Target: Colicin D immunity protein domain-containing protein, from Halobacteria.

Target sequence: MNEEYVRKYTDLIREFVRGEVTATEFSTKYMNEFLDDDEIPDDEVFESLDYLFVEADAYCGPELRDDVIGGIGEAELEASATEVLEELNELLDENDR

Starting binder sequence: NEELSEEELEEEKEIVEEIKEELVEEFERLIRENKDDSEEAKDIYFDFMPLVRQIFQPFAPVVSAESLKAFLSKLRRIYLSIQR

Predicted starting complex, target first:
């Protein structure tokens, strides 16, 4: 597992979880980073990152949420980001052993 | 009126599957045509995903959030297979 690769995502996710960026800023940055990415990570890392991409893509403001199938709000995105951050940190810890 | 019979639901499911097939073909073609221009390919991706959601909005009873998520993931994997 490439730890530098994973840490660029955990750093970005942590900013959002800590409230340092808004949900809109996070979802935009995250999706752009993921699509600009030119590496293929291990399957476990990819699955976690792809899951969060689905959530970031589904994020919409309260004005549009009822008009979007599967749209989620900020609280739901934060919960998913927290879960993914924990998963990636666990993978990083396992790799250091 | 607002409720669909079992026959009408089955017809809508068939229409949804045909639309999915057409969307996959169109999306893959657009991304492949622009595989050497990563910024254009990314612009196409971000334009296409809201269009897909908009197209399936009228089919909400037949297209679940989970089904739509799976379909969007399929398109994303096509994008990544070409770009990465």
């Amino acid at each position: 597992m490439n730890e530098e690769y994973v840490r660029k995502y955990t750093d970005l996710i942590r900013e959002f979880v800590r409230g340092e960026v808004t949900a809109t800023e996070f979802s935009t940055k995250y999706m752009n980073e993921f699509l600009d990415d030119d590496e293929i990570p291990d399957d476990e890392v990819f699955e976690s990152l792809d899951y969060l991409f689905v959530e970031a893509d589904a994020y919409c403001g309260p004005e549009l949420r009822d008009d979007v199938i599967g749209g989620i709000g900020e609280a739901e995105l934060e919960a998913s980001a927290t879960e993914v951050l924990e998963e990636l940190n666990e993978l990083l810890d396992e790799n250091d052993r | 009126n607002e409720e669909l019979s079992e026959e009408e639901l089955e017809e809508e499911k068939e229409i949804v599957e045909e639309i999915k097939e057409e969307l996959v073909e169109e999306f893959e073609r657009l991304i492949r045509e622009n595989k050497d221009d990563s910024e254009e390919a990314k612009d196409i991706y971000f334009d296409f995903m809201p269009l897909v959601r908009q197209i399936f909005q009228p089919f909400a009873p037949v297209v679940s959030a989970e089904s739509l998520k799976a379909f969007l993931s399929k398109l994303r994997r096509i994008y990544l297979s070409i770009q990465r």

All structures and binding outcomes here are computed predictions, with no experimental measurements behind them.

## Variant 1: E39D + V63I + R84L

In the starting binder, Glu39 sat near the target's like-charged Asp36, and Val63 grazed target Ile69. Arg84 lay against target Asp38 and Ile40 and hydrogen-bonded to the target's Glu39 backbone. The variant was predicted to bind worse than the starting sequence and was dropped. Leu84 kept the packing without the hydrogen bond, and neither other new residue made steady contact. Binder Ser73 gained a hydrogen bond to target Asp50, but Arg77 lost its salt bridge there. The lost polar contacts may have outweighed the gain.

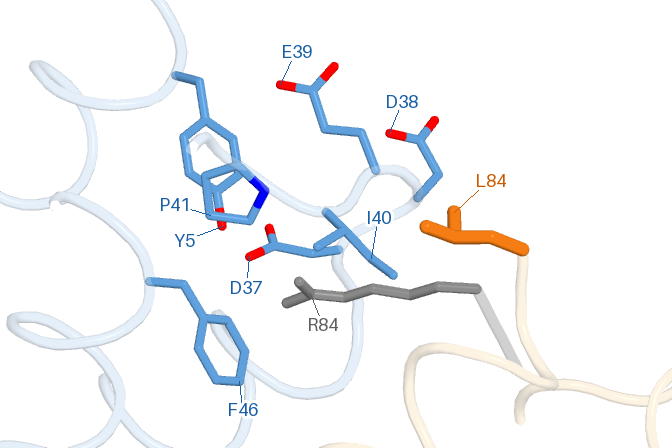
R84L beside target Asp38, Glu39 and Ile40, with the old side chain in gray, the new one in orange and target residues in blue. These views use one predicted model apiece and draw its polar contacts as dashes; the text goes by what most predictions agree on, which may be fewer bonds.

## Variant 2: R76L

Arg76, in binder helix 3, rested on target Phe34 and Phe53 and formed a salt bridge with Asp50. In the modelled complex, the mutation enhanced affinity, and this variant became the parent sequence. Leu76 kept both aromatic contacts without the salt bridge. Binder Arg53, Gln57 and Val63 also gained contacts at target Ala58 and Ile69. A compact nonpolar side chain probably suited the two rings better than a charged one, which is costly to bury.

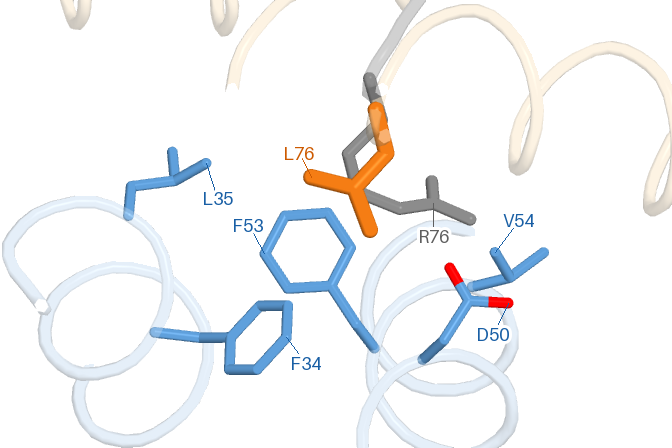
R76L with target Phe34, Asp50 and Phe53.

## Variant 3: F46M

Phe46, in binder helix 2, covered target Met31, Asn32 and Leu35. Swapped into the parent sequence, F46M impaired predicted binding and was not kept. Met46 reached Met31 and Leu35 but missed Asn32, suggesting that a thin, flexible chain covered this patch less well than a ring.

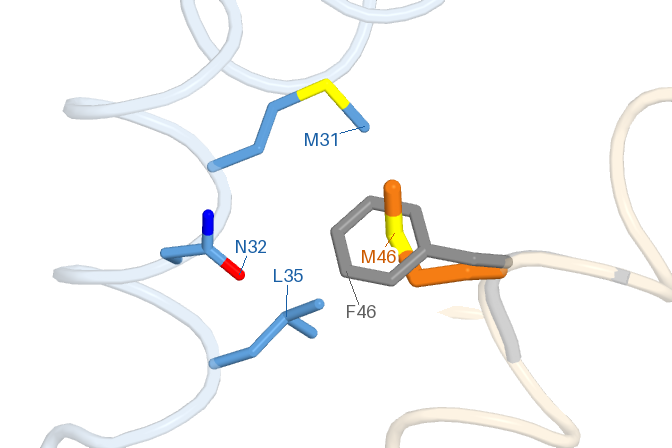
F46M with target Met31, Asn32 and Leu35.

## Variant 4: Y79Q

Tyr79, in binder helix 3, leaned on target Leu35. The mutation lowered predicted affinity, so the parent sequence stayed. Gln79 only brushed Leu35, and its polar amide was probably a poor substitute for a broad ring against this hydrophobic side chain.

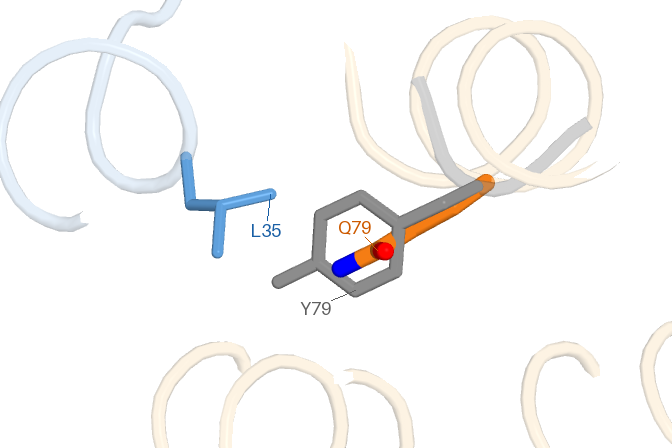
Y79Q with target Leu35.

## Variant 5: F46L

This mutation put leucine in place of the binder ring that spanned target Met31, Asn32 and Leu35. The variant was a worse predicted binder than the parent sequence and was set aside. Leu46 touched only Leu35, so reduced coverage was the likely cost in this background.

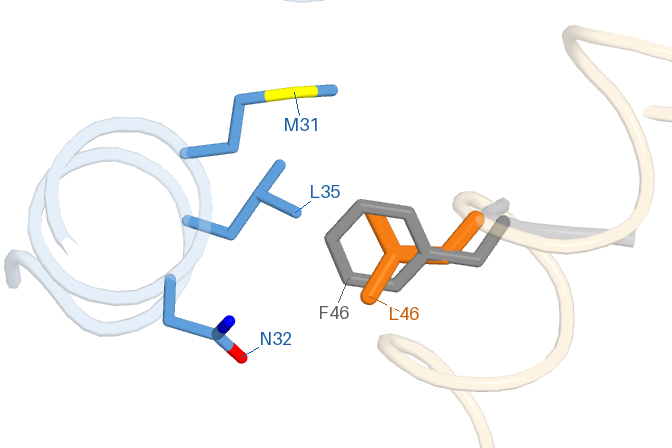
F46L with target Met31, Asn32 and Leu35.

## Variant 6: F27L + Y45F + L72I

Binder Phe27, in helix 1, had no steady target contact. Tyr45, in helix 2, sat on target Leu35 and Phe53, while Leu72, in helix 3, skimmed Val54 and Asp57. Together the mutations were predicted to enhance affinity, and all three entered the parent sequence. The contacts were essentially unchanged and did not explain the gain. Removing the tyrosine hydroxyl beside a nonpolar patch may have helped, but no variant isolated that effect.

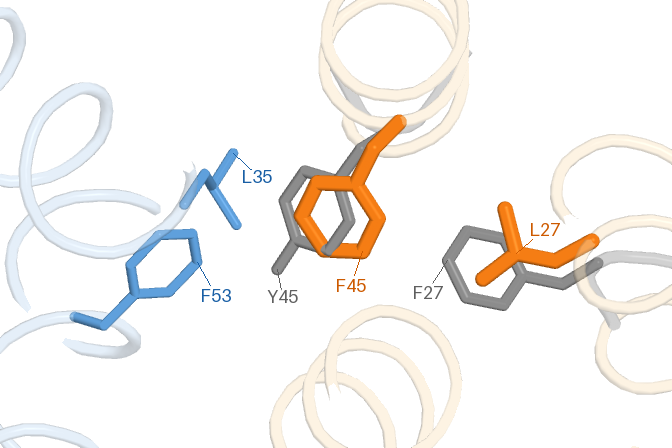
Y45F and F27L, with target Leu35 and Phe53.

## Variant 7: S38K

Ser38, in binder helix 2, made no lasting contact with the target. S38K left predicted binding about the same and was not adopted. Lys38 lay against target Asp36, hydrogen-bonded to its backbone and formed a salt bridge with Asp38, while binder Ile72 settled onto target Val54. The new polar contacts may have gained little over the interactions these groups already had with water.

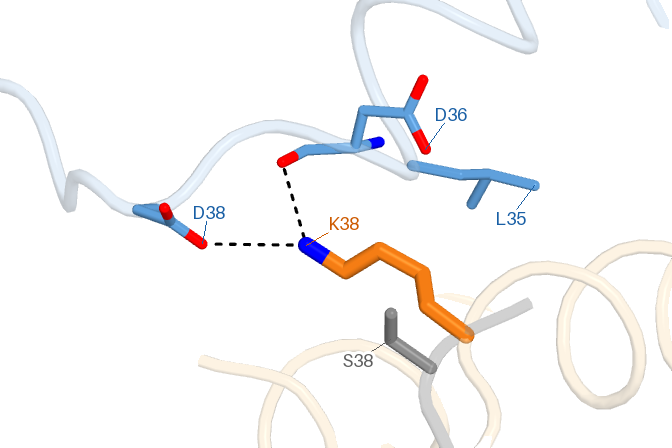
S38K with target Leu35, Asp36 and Asp38.

## Variant 8: M49A + R53M + L80F

In binder helix 2, Met49 touched target Asp57. Arg53 packed against Asp57 and Ala58, formed a salt bridge with Asp57 and hydrogen-bonded to the Ile69 backbone. Leu80, in helix 3, met target Phe34 and Phe46. The combination lowered predicted affinity and was dropped.

Ala49 hardly reached Asp57, Met53 retained only Ala58, and Phe80 kept both aromatic partners. Binder Lys42 lost its hydrogen bond to target Asn32, and Arg77 its salt bridge to Asp50. New contacts from binder Gln57 and Tyr79 apparently could not offset the polar losses.

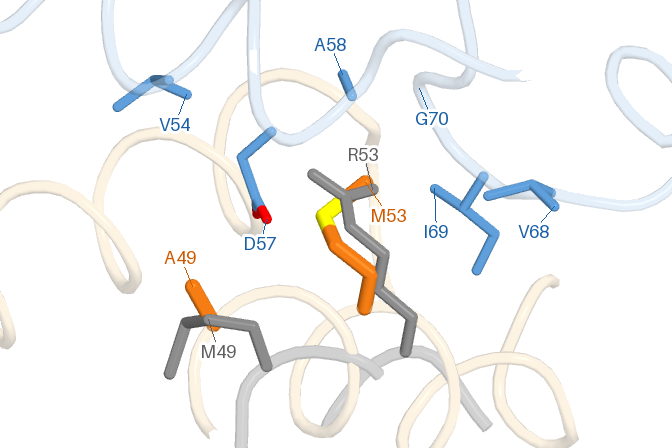
R53M and M49A with target Asp57, Ala58 and Ile69.

## Variant 9: F46M + A60L + S73N

Binder Phe46 covered target Met31, Asn32 and Leu35, the loop residue Ala60 touched Ile69, and Ser73 hydrogen-bonded to Asp50. This variant was predicted to bind worse than the parent sequence, which was retained. Leu60 and Asn73 preserved their contacts, and Asn73 added target Val54. Met46 again missed Asn32, and binder Arg77 came off target Phe46. F46M was a plausible contributor, having been unfavorable alone.

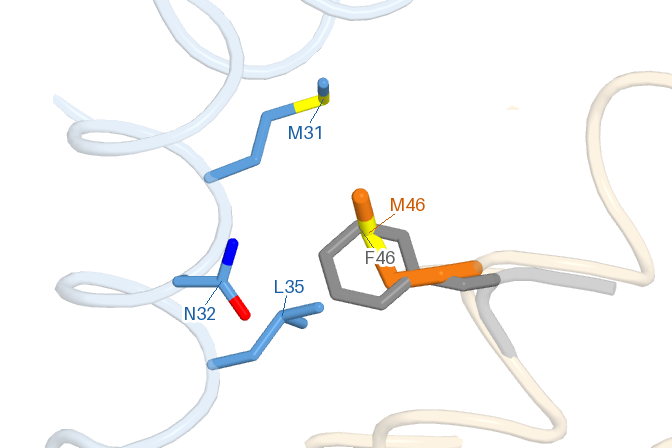
F46M with target Met31, Asn32 and Leu35.

## Variant 10: F46W + F56M + A60V

Binder Phe46 lay across target Met31, Asn32 and Leu35, while Phe56 grazed Ile69 and Ala60 packed against it. In the modelled complex, these mutations were roughly affinity-neutral and were not carried forward. Trp46 kept all three partners and added target Thr28, Val60 stayed on Ile69, and Met56 lost contact. Binder Met49 and Arg53 also gained packing. There appeared to be room for a larger ring, though the extra contacts brought no net benefit.

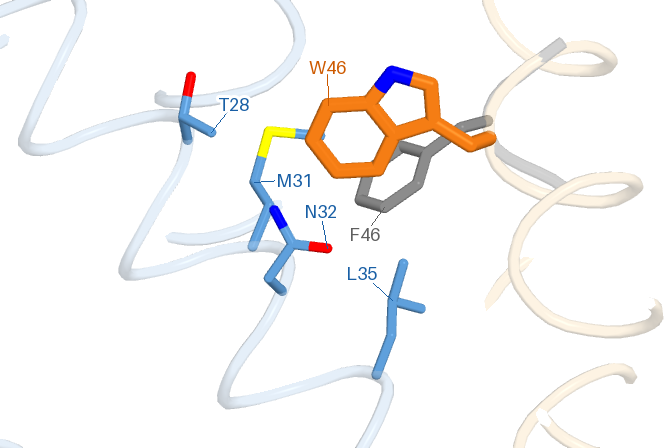
F46W with target Thr28, Met31, Asn32 and Leu35.

## Variant 11: A60L + R77H + Y79F

Binder Ala60 touched target Ile69, and Tyr79 touched Leu35. Arg77, in helix 3, rested on target Phe46 and formed salt bridges with Glu47 and Asp50. Swapped into the parent sequence, the set impaired predicted binding and was rejected. All three positions kept their packing, but His77 offered only a hydrogen bond to Asp50. Histidine is shorter and mostly uncharged, so the missing salt bridges were the likeliest cause.

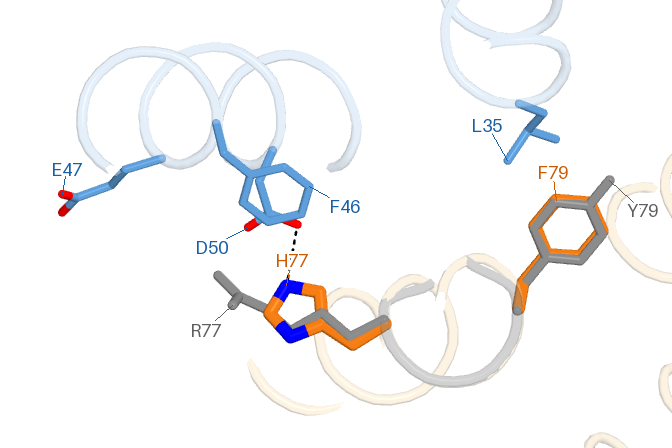
R77H and Y79F with target Leu35, Phe46, Glu47 and Asp50.

## Variant 12: F46Y + R53I + A65I

Binder Phe46 covered target Met31, Asn32 and Leu35, and Arg53 linked Asp57 to the Ile69 backbone. Ala65, in helix 3, lay at the fringe of target Ile69 and Gly70. The mutations sharply lowered predicted affinity, and none was kept. Tyr46 missed Asn32, Ile65 packed against Gly70, and Ile53 only skimmed its neighbors. As in variant 8, losing arginine's charge and reach probably mattered more than the contacts gained by binder Gln57 and Tyr79.

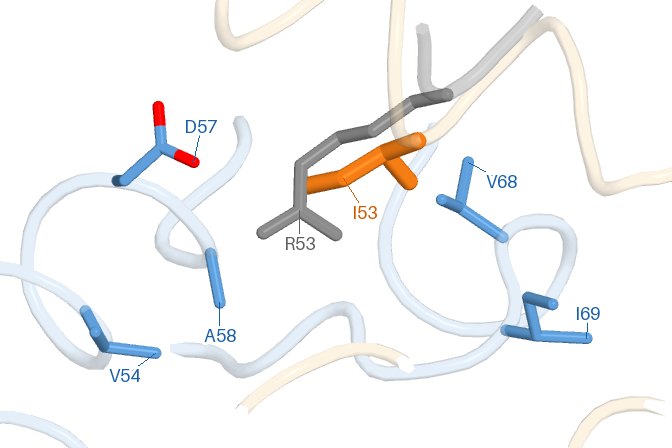
R53I with target Asp57, Ala58, Val68 and Ile69.

## Variant 13: K42P + K69M + R77Y

Lys42, in binder helix 2, lay on target Leu35 and Asp36, with a hydrogen bond to Asn32 and a salt bridge to Asp36. Lys69, in helix 3, crossed target Val54 and paired with Glu55, while Arg77 paired with Glu47 and Asp50. The variant was a far worse predicted binder than the parent sequence and was discarded. No reliable binding pose emerged, so its contacts were unknown. Removing three positive charges facing an acidic surface was a plausible cause, and proline may also have distorted helix 2.

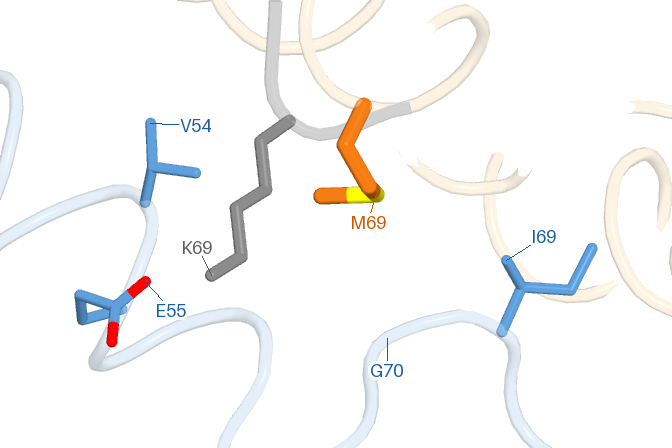
K69M laid onto the parent's pose, with target Val54, Glu55 and Gly70.

## Variant 14: K42M + R53K + K69T

Binder Lys42, Arg53 and Lys69 formed salt bridges with target Asp36, Asp57 and Glu55, respectively. The combination was predicted to be strongly affinity-reducing, leaving the parent sequence in place. Again, the binder could not be placed with confidence. Keeping a positive charge at position 53 was not enough, perhaps because both original lysines were gone.

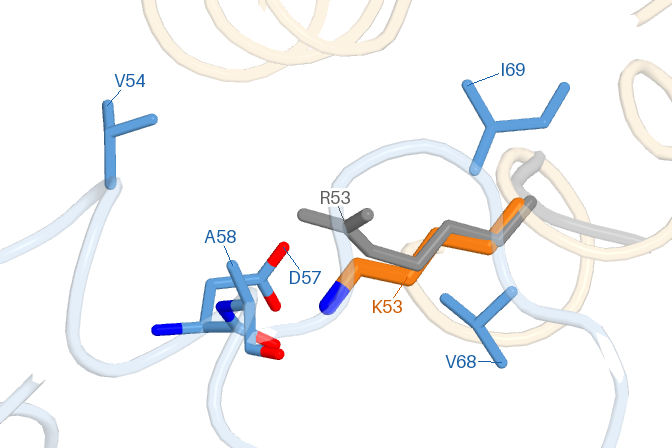
R53K laid onto the parent's pose, with target Asp57, Ala58 and Ile69.

## Variant 15: F45M + V63I + L76F

Binder Phe45 sat on target Leu35 and Phe53, Val63 on Ile69, and Leu76 on Phe34 and Phe53. These mutations severely impaired predicted binding and were dropped. Met45 lost Phe53, and Ile63 barely reached Ile69. Phe76 added target Leu35, but nearby binder Leu80 lost Phe34. The bulkier ring may have crowded the hydrophobic center while the other two mutations thinned its packing.

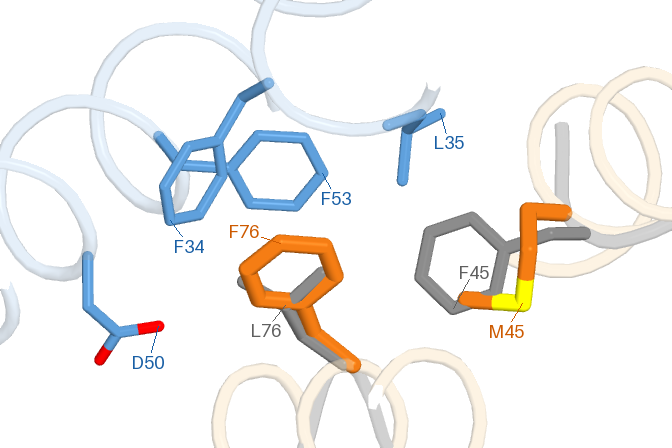
L76F and F45M with target Phe34, Leu35 and Phe53.

## Variant 16: F46W + K69R + L76F

Binder Phe46 covered target Met31, Asn32 and Leu35, Lys69 engaged Val54 and Glu55, and Leu76 met Phe34 and Phe53. Predicted affinity fell steeply, and the parent sequence stayed. Trp46 again added Thr28, and Arg69 preserved the lysine's contacts. Phe76 again reached Leu35 while binder Leu80 lost Phe34. That recurring loss pointed toward crowding by L76F, although it was never tested alone.

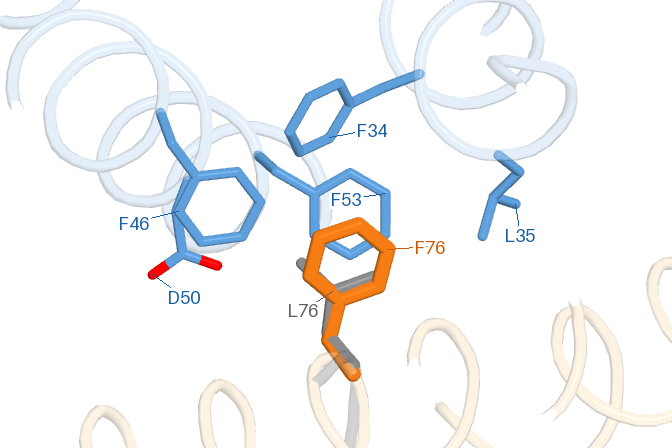
L76F with target Phe34, Leu35, Phe46 and Phe53.

## Variant 17: K42Y + R53L + K69H

These mutations replaced the binder residues paired with target Asp36, Asp57 and Glu55. The variant was predicted to bind far worse than the parent sequence and was not kept. It gave no trustworthy pose, like the other variants lacking both Lys42 and Lys69. Those charges may have helped orient the binder, though their separate contributions remained unresolved.

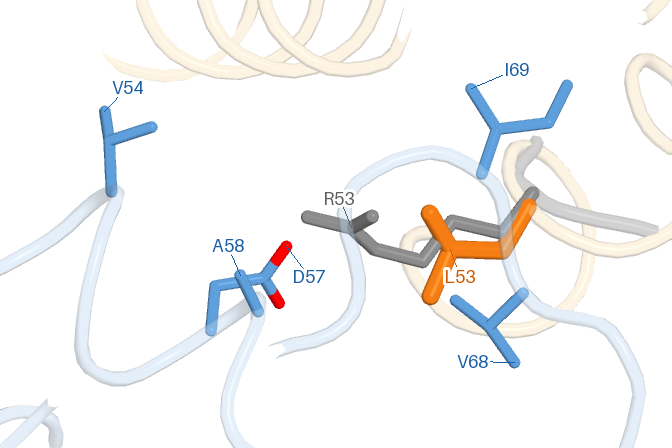
R53L laid onto the parent's pose, with target Asp57, Ala58 and Ile69.

## Variant 18: F46L + Q54N + L68Y

Binder Phe46 spanned target Met31, Asn32 and Leu35. Gln54, in helix 2, had no steady target contact, and Leu68, in helix 3, touched Ile69. In the modelled complex, the combination enhanced affinity, and it became the parent sequence.

Leu46 again touched only Leu35, Asn54 made no steady contact, and Tyr68 stayed on Ile69. Binder Gln57 gained packing against target Val68 and Ile69. Arg53 moved its backbone hydrogen bond from target Ile69 to Asp57 and left Ala58, while Met49 drew back from Asp57. Since F46L alone had been unfavorable in an earlier parent, the gain may have come from the accompanying mutations and this rearrangement.

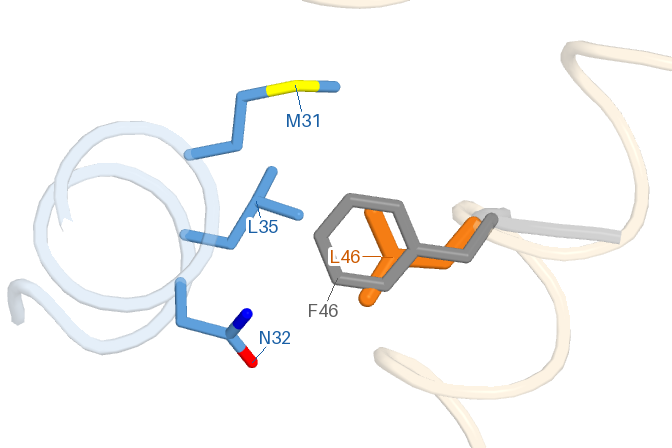
F46L with target Met31, Asn32 and Leu35.

## Variant 19: K20E + M49K + Y68F

Binder Lys20, in helix 1, had no steady target contact, Met49 grazed target Asp57, and Tyr68 rested on Ile69. Swapped into the parent sequence, the mutations greatly impaired predicted binding and were rejected. Glu20 stayed out of contact, Phe68 remained on Ile69, and Lys49 gained a salt bridge with Asp57. Binder Lys69 lost a hydrogen bond to the target's Gly70 backbone. These changes did not readily explain so large a drop, though Lys49 may have competed with binder Arg53 for the same carboxylate.

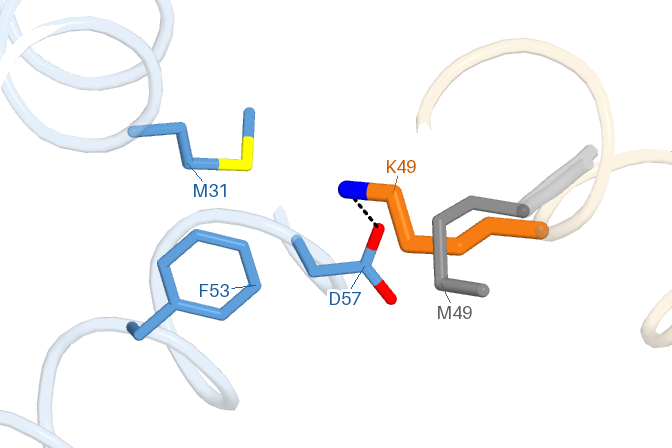
M49K with target Met31, Phe53 and Asp57.

## The resulting design

The best design was variant 18, carrying F27L + Y45F + F46L + Q54N + L68Y + L72I + R76L. It was predicted to bind far better than the starting binder, with a confidently modelled interface.

Final binder sequence: NEELSEEELEEEKEIVEEIKEELVEELERLIRENKDDSEEAKDIFLDFMPLVRNIFQPFAPVVSAESYKAFISKLLRIYLSIQR

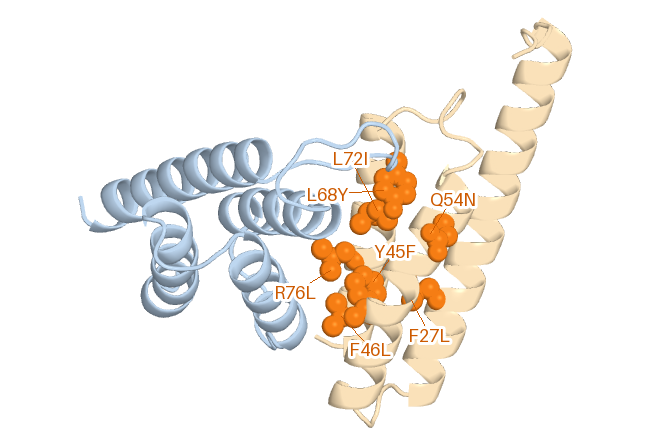
The final complex, with the target in pale blue, the binder in pale orange and side chains that differ from the start as orange spheres.

## What this target wants

The predictions favored a nonpolar center over target Phe34, Leu35, Phe46 and Phe53, supplied by binder Phe45, Leu76, Tyr79 and Leu80. Leucine at 76 was the only improvement isolated to one mutation, and both variants with phenylalanine there fared far worse. Rings were favored at binder positions 45 and 79. Position 46 depended on context: phenylalanine beat methionine and leucine in single swaps, yet the best design carried leucine.

Around that center, the predictions favored long, positive side chains: binder Lys42 for target Asp36, Arg53 for Asp57, Lys69 for Glu55, and Arg77 for Glu47 and Asp50. Binder Arg84 held the backbone of the target's acidic loop around Asp37 to Glu39, while Gln57, Val63 and Tyr68 gathered around target Ile69. Every variant that replaced one of those five basic residues ranked lower, though always with other mutations present.

The predictions argued against stripping those charges, enlarging position 76 or putting glutamine at 79. Extra salt bridges from binder positions 38 and 49 came with no predicted gain, and giving one up at 76 for a better-suited nonpolar side chain was favored.